# Mutating a nanobody against the peptide chaperone PqqD

The site considered here, on the pyrroloquinoline quinone biosynthesis peptide chaperone PqqD from Pseudomonadota, poses a mixed chemical problem. Its helices present hydrophobic side chains among small polar ones, beside a strand with exposed backbone. A binder must cover the nonpolar surface while satisfying the polar groups it buries. All structures and outcomes below come from a structural model and, though plausible, were never verified by experiment.

Target sequence: MTSPTLPTPEHRYVINPLFLFRWEASQNAHVLLYPEGVVKLNASAASILKLCNGTYNVTQMVDHLSERYDGSPRELIGQSLIKFLEAADAKGWINAVA

Starting nanobody (VHH): QVQLVQSGGGLVQAGGSLRLSCAASVRVSSIIAIGWYRQAPGKQRELVADINIFGALNYADSGKGRFTISRDNAKNTVYLQMNRLKPEDTAVYYCHAQIGWTADDGAWGQGTQVTVSS

This is the structural model for those sequences.
């Protein structure tokens, strides 16, 4: 059972050390590698995980994604980011940090 | 459960246009990625175009400049406008919705034949 903490503008995230996040040419995708297998990520998930390095809070992640996806409304980017962070936290892919 | 119902397609002369539609049973804005793939006989299914959760558009090189993907959130429908069609565009076109954050979490439409005569 997982009950993820709802993201707030001040939250920062790191990828759970159980996983290795990298580009996998054989899968033509970014992946999360762990001892028992691999998670093949879609492009949106990979774009967010690149920012989950402990440096950026949620507001700063929105800033970075808005620059990358400059044709997209900032509110949509924020809503989509929060959906990902909640799901990834629930799956144990990322951890909130203080 | 996401259901995708496709419409459009058919036979068209080279140089012509077709518009494919894909209606989703859930709001398309809440789907992680939605778009179009195609598969010609004896070939692997390949991406044509998609829209991700951020609203960003991605086009395969084969149709870039000729194909336009769009969505109508009020109708829960995604469209592929295909212009200046070539015989090489002949394939079954599939709508695909990615409903999770991994490549395996998705739903496919039933497929629509597009045939471009020379």
């Amino acid at each position: 059972m997982t009950s993820p903490t709802l993201p707030t503008p001040e939250h920062r995230y790191v990828i759970n050390p159980l996983f290795l996040f990298r580009w996998e040419a054989s899968q033509n995708a970014h992946v999360l590698l762990y001892p028992e297998g691999v998670v093949k990520l879609n492009a949106s998930a990979a774009s967010i995980l690149k920012l989950c390095n402990g440096t950026y809070n949620v507001t700063q992640m929105v800033d970075h994604l808005s620059e990358r996806y400059d044709g997209s409304p900032r509110e949509l980017i924020g809503q989509s980011l929060i959906k990902f962070l909640e799901a990834a936290d629930a799956k144990g892919w990322i951890n909130a940090v203080a | 459960q996401v259901q995708l119902v496709q419409s459009g397609g058919g036979l068209v002369q080279a140089g012509g246009s077709l518009r494919l539609s894909c209606a989703a049973s859930v709001r398309v804005s809440s789907i992680i990625a939605i778009g179009w793939y195609r598969q010609a006989p004896g070939k692997q299914r390949e991406l044509v175009a998609d829209i991700n959760i951020f609203g960003a558009l991605n086009y395969a090189d084969s149709g870039k400049g000729r194909f336009t993907i769009s969505r109508d959130n009020a109708k829960n429908t995604v469209y592929l406008q295909m212009n200046r069609l070539k015989p090489e565009d002949t394939a079954v076109y599939y709508c695909h919705a990615q409903i999770g954050w991994t490549a395996d979490d998705g739903a496919w439409g039933q497929g629509t034949q597009v045939t471009v005569s020379s």

Residues are numbered sequentially along each chain, without an antibody numbering scheme. Each step mutated the baseline, the best nanobody up to that point, and was compared with it.

## I53->R

Binder I53, in CDR2, lay against target S80 and hydrogen-bonded to it through its backbone. With arginine there, predicted binding was much weaker. The model could not place the nanobody reliably, perhaps because a long, charged side chain fitted poorly near target K83.

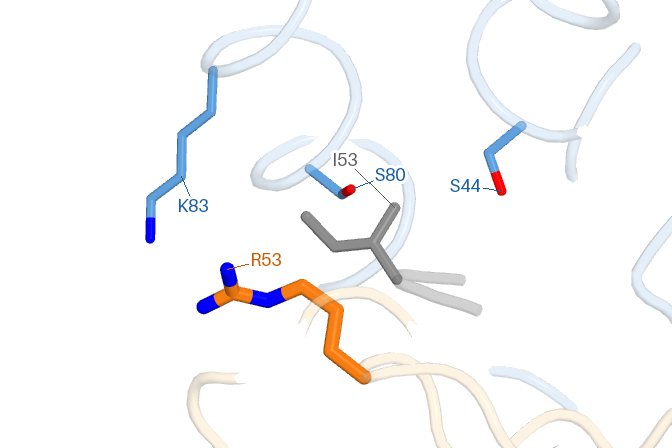
I53->R near target S44, S80 and K83, with the old side chain gray, the new one orange and target residues blue. Throughout, dashed lines are the polar contacts of just the one model drawn; only those that persist from model to model count as bonds in the text.

## I31->L

Binder I31, in CDR1, had no persistent contact with the target. Leucine was predicted to be beneficial and entered the baseline. It made no steady contact either, although binder W101 now reached target K83. The effect may have been indirect, through the shape of the loop.

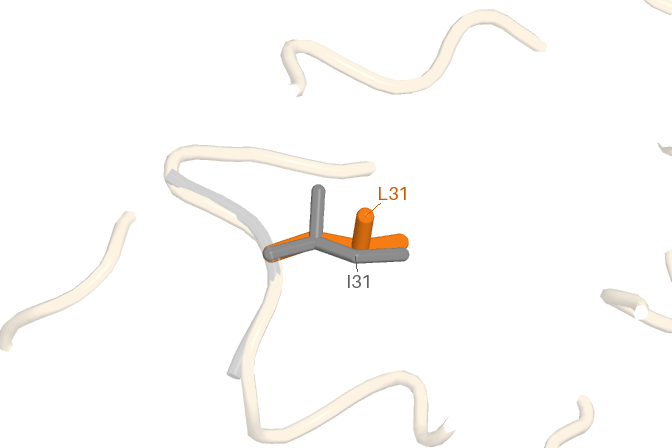
I31->L, with no target residue near enough to draw.

## I32->M/A103->N

Binder I32 only grazed target N42, while A103, in CDR3, rested on target K40 and paired with it backbone to backbone. The double mutant was a far poorer predicted binder. M32 engaged target N42 and S44, but N103 lost the backbone pairing and, amid other shifts, binder W101 left S44. Losing the strand pairing may have outweighed the gains, though neither mutation was tested alone.

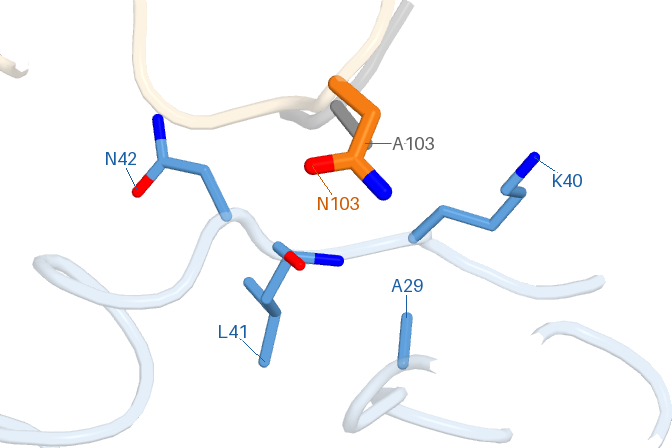
A103->N beside target A29, K40, L41 and N42.

## I53->L

The binder's isoleucine against target S80 was exchanged for its isomer. This was predicted to be neutral, and I53 stayed. Leucine kept the S80 contacts and added target S44. Binder Q98 gained a hydrogen bond to S44, while binder S30 lost one that the baseline made to target K83. An aliphatic side chain of similar size apparently served equally well.

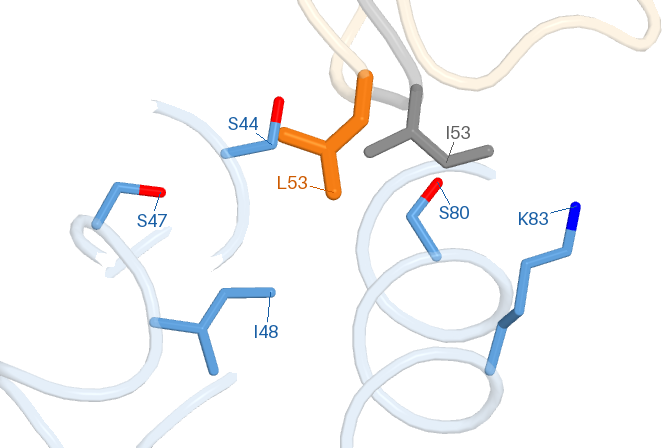
I53->L among target S44, S47, I48, S80 and K83.

## T102->W

Binder T102, in CDR3, leaned on target W93. Tryptophan in its place was predicted to be strongly deleterious. No dependable arrangement of the complex emerged, suggesting too little room for an indole ring.

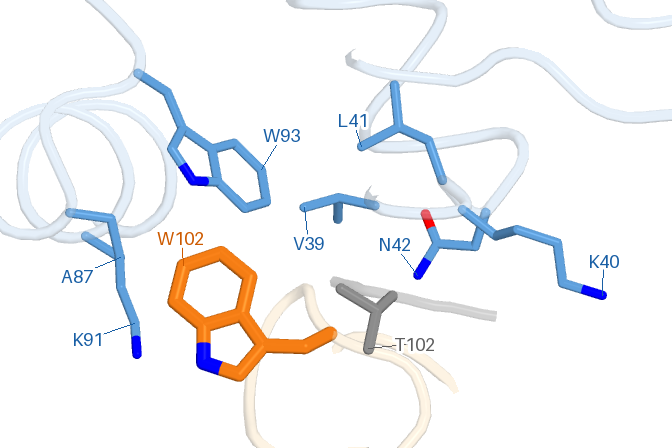
T102->W with target V39 to N42, A87, K91 and W93.

## V28->I/A103->V

Binder V28 made no lasting target contact, and A103 paired with the backbone of target K40. Predicted binding was stronger, and both mutations were carried forward. I28 remained off the interface, whereas V103 preserved the pairing and added contact with target N42. Valine favors extended backbone and may have suited the strand edge, but its contribution was not isolated.

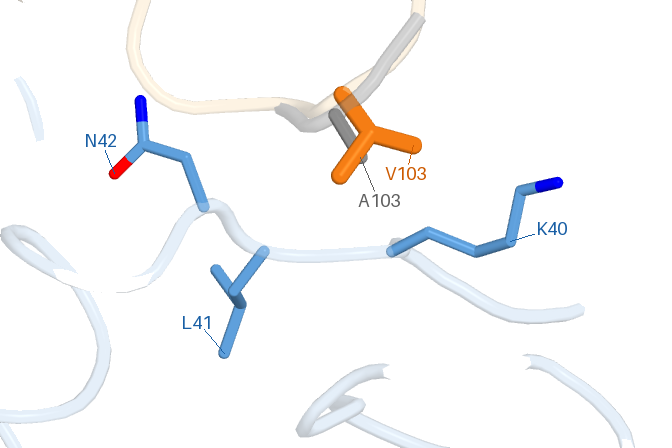
A103->V beside target K40, L41 and N42.

## S30->G/I53->P

Binder S30 made a backbone hydrogen bond to target K83, and I53 by now touched both S80 and K83. This pair gave a poorer predicted binder. G30 lost the hydrogen bond. P53 kept its bond to S80, but its packing moved to target S44, which binder F54 no longer touched. Either a looser CDR1 or a constrained CDR2 could have been responsible.

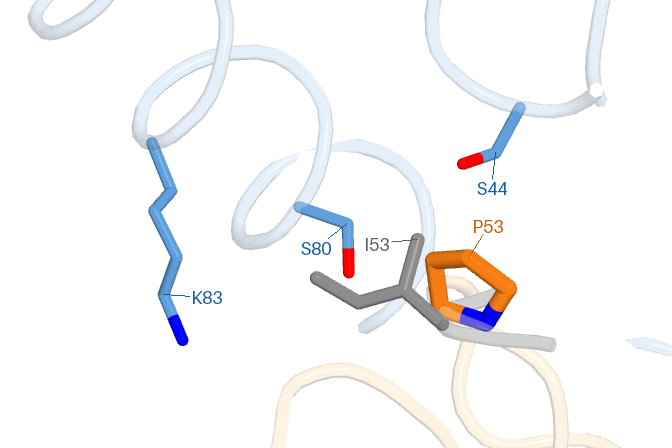
I53->P near target S44, S80 and K83.

## I53->Y/W101->Q

Binder I53 covered target S80 and K83. Binder W101, in CDR3, hydrogen-bonded to target N42 and spread over S44, A45, K83, F84 and W93. Replacing both made predicted binding far weaker. The model settled on no trustworthy pose. Glutamine would cover the nonpolar surface poorly, although the tyrosine might also have been at fault.

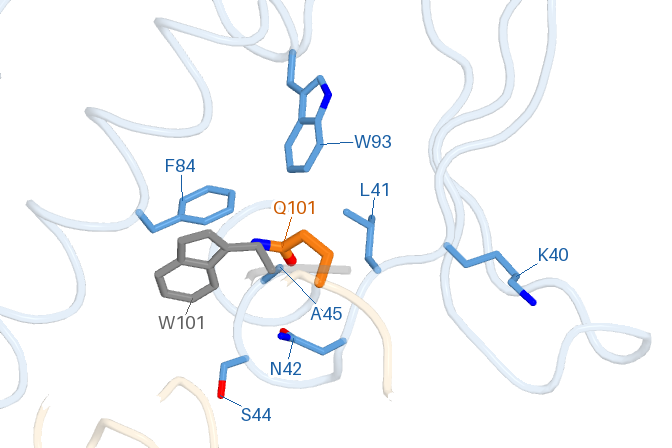
W101->Q, with the variant laid onto the earlier design's pose, near target N42, S44, A45, F84 and W93.

## I53->Y

Tyrosine alone now replaced the binder's isoleucine on target S80 and K83. The mutation was predicted to be highly deleterious. Y53 kept those contacts and added a hydrogen bond to the S80 backbone, but binder W101 lost S44 and K83, and binder S30 lost its bond to K83. The bulky ring probably displaced neighboring contacts worth more than those gained.

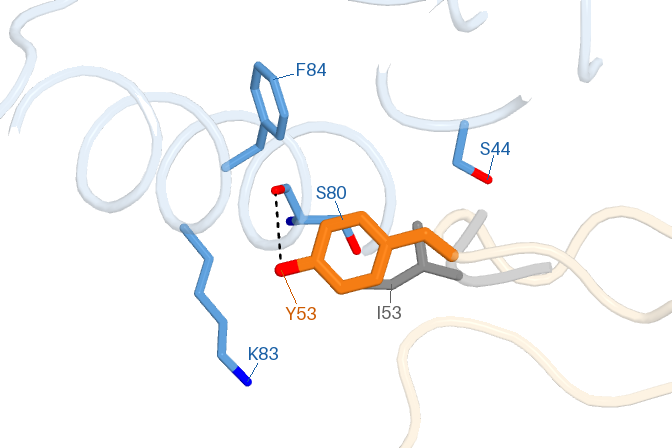
I53->Y with target S44, S80, K83 and F84.

## W101->A

This step removed the binder's indole ring from the patch around target A45, F84 and W93. The result was a much poorer predicted binder. Its position on the target became uncertain, implying that the ring anchored CDR3 in a way that backbone hydrogen bonds alone could not.

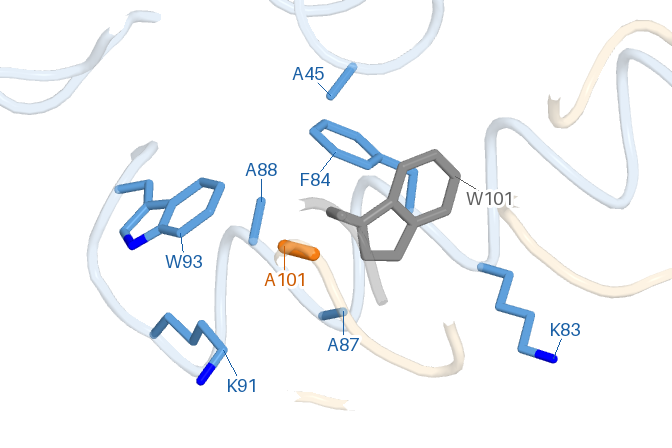
W101->A with target A45, K83, F84, A87, A88, K91 and W93.

## F54->L/G55->R

Binder F54, in CDR2, nestled among target S44, I48, L65, Y69, I77 and S80, with a backbone hydrogen bond to S72. Binder G55 just brushed target S72 and L76. Predicted binding was much weaker after the double mutation. No reliable complex was obtained; an underfilled pocket, crowding by arginine, or both could explain this.

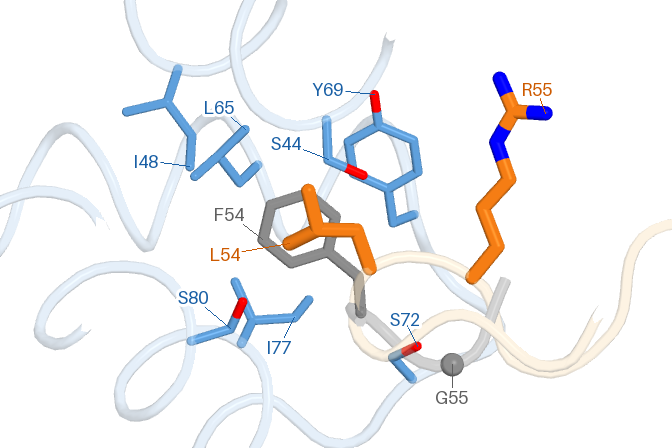
F54->L/G55->R with target S44, I48, L65, Y69, S72, I77 and S80.

## S30->R/G100->A

Both binder residues made backbone hydrogen bonds, S30 to target K83 and G100 to target N42. Together the mutations were predicted to be deleterious. Both bonds survived, so the contacts did not explain the decline.

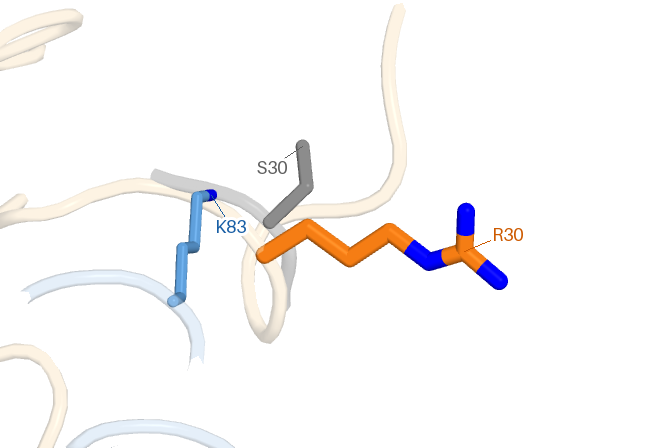
S30->R beside target K83.

## G100->L

Binder G100, whose backbone bonded to target N42, received a branched side chain. The variant was a poorer predicted binder. The bond remained, and leucine added no contact. Glycine can adopt backbone angles that strain other residues, and CDR3 may have needed that freedom.

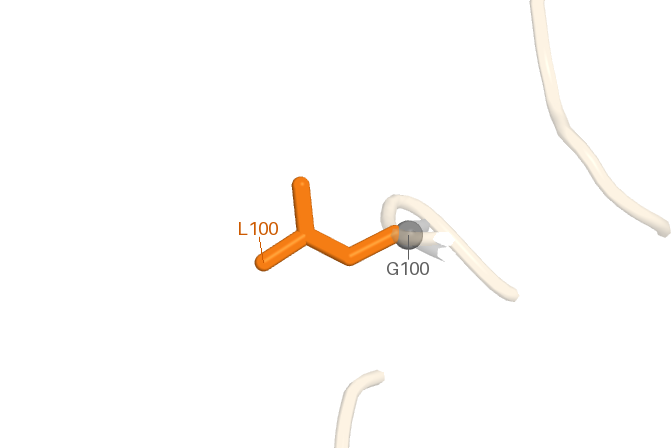
G100->L, with no target residue within drawing range.

## F54->L

Leucine alone replaced the binder's phenylalanine in the pocket lined by target I48, L65, Y69 and I77. Predicted binding was far weaker. The model again found no convincing placement, so G55->R was not needed for such a loss. The pocket seemed to require the size or flat shape of a ring as well as hydrophobicity.

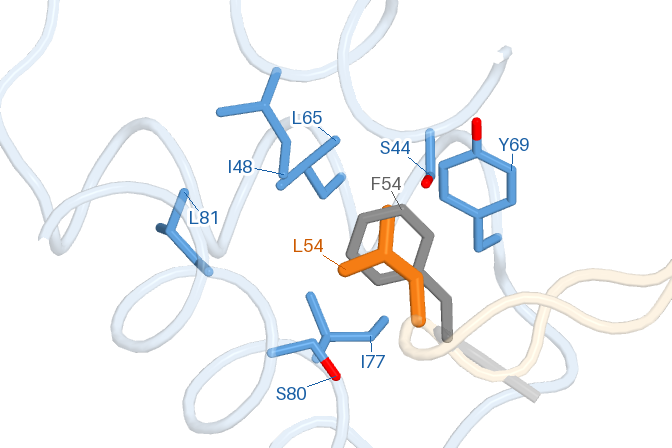
F54->L among target S44, I48, L65, Y69, I77, S80 and L81.

## W101->L/V103->I

Binder W101, besides covering the patch around target F84, paired with the backbone of N42, as V103 did with target K40. The combination was predicted to be severely deleterious. L101 retained target F84 and W93 but shifted toward A87, A88 and K91. Both pairings vanished, along with the bond from binder G100 to N42. CDR3 appeared to have slipped off the strand, plausibly for want of the indole, although I103 may have contributed.

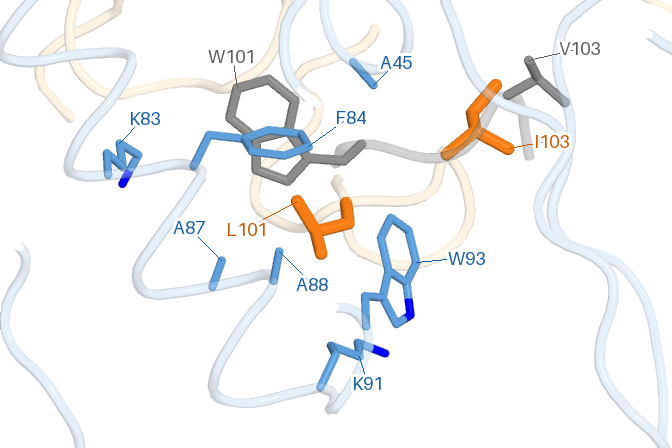
W101->L/V103->I with target A45, K83, F84, A87, A88, K91 and W93.

## G100->F

An aromatic residue replaced the binder glycine that bonded to target N42. Predicted binding was weaker. F100 scarcely reached N42, and both its own hydrogen bond and one of those from binder W101 to N42 were lost. This again suggested a loop shape best suited to glycine.

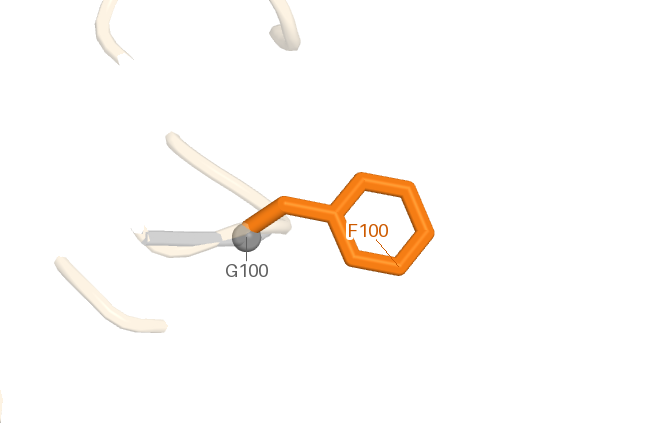
G100->F, with no target residue close enough to show.

## Q98->E

Binder Q98, in CDR3, rested against target N42 without a hydrogen bond. Glutamate made a better predicted binder, which became the baseline. E98 hydrogen-bonded to N42, while binder W101 gave up one bond to N42, kept its backbone pairing and gained target I48. The carboxylate, a strong acceptor, probably complemented the asparagine amide better than glutamine had.

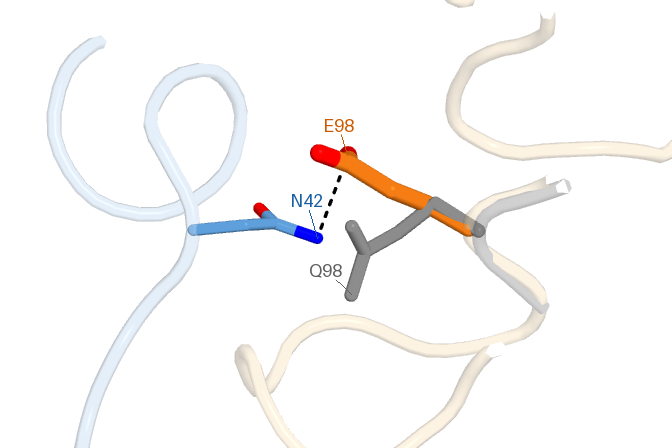
Q98->E beside target N42.

## The resulting design

The best design carried V28->I/I31->L/Q98->E/A103->V. Its predicted binding was far stronger than that of the starting nanobody, and its interface was modelled with confidence.

Final sequence: QVQLVQSGGGLVQAGGSLRLSCAASVRISSLIAIGWYRQAPGKQRELVADINIFGALNYADSGKGRFTISRDNAKNTVYLQMNRLKPEDTAVYYCHAEIGWTVDDGAWGQGTQVTVSS

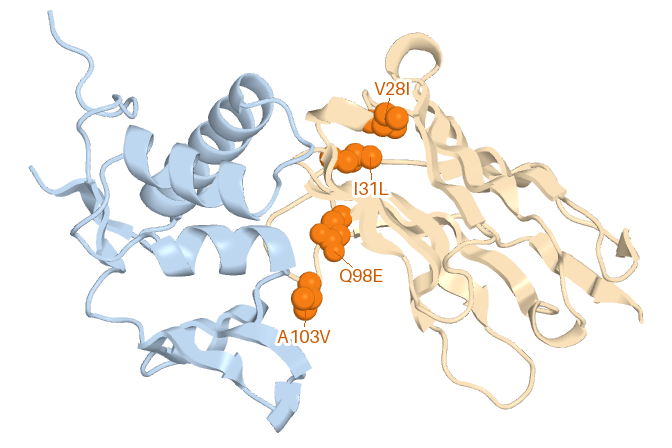
The final complex, with the target pale blue, the binder pale orange and the side chains that differ from the start as orange spheres.

## What the target wanted from a binder

The predictions favored two aromatic anchors on the binder: F54 in the pocket of target I48, L65, Y69 and I77, and W101 across target A45, F84 and W93. Every variant that shrank either fared much worse. Beside F54, binder position 53 suited a medium aliphatic side chain against target S80, isoleucine or leucine rather than arginine or tyrosine.

Along target K40 to N42, the predictions favored intact backbone pairing from binder positions 101 and 103, with glutamate at 98, glycine at 100, threonine rather than tryptophan at 102, and valine at 103, though the valine was only introduced together with I28. In CDR1 they favored L31, which lay outside the interface. The changes to avoid were smaller anchors, added bulk at 53, 100 or 102, and new contacts made at the expense of the strand pairing.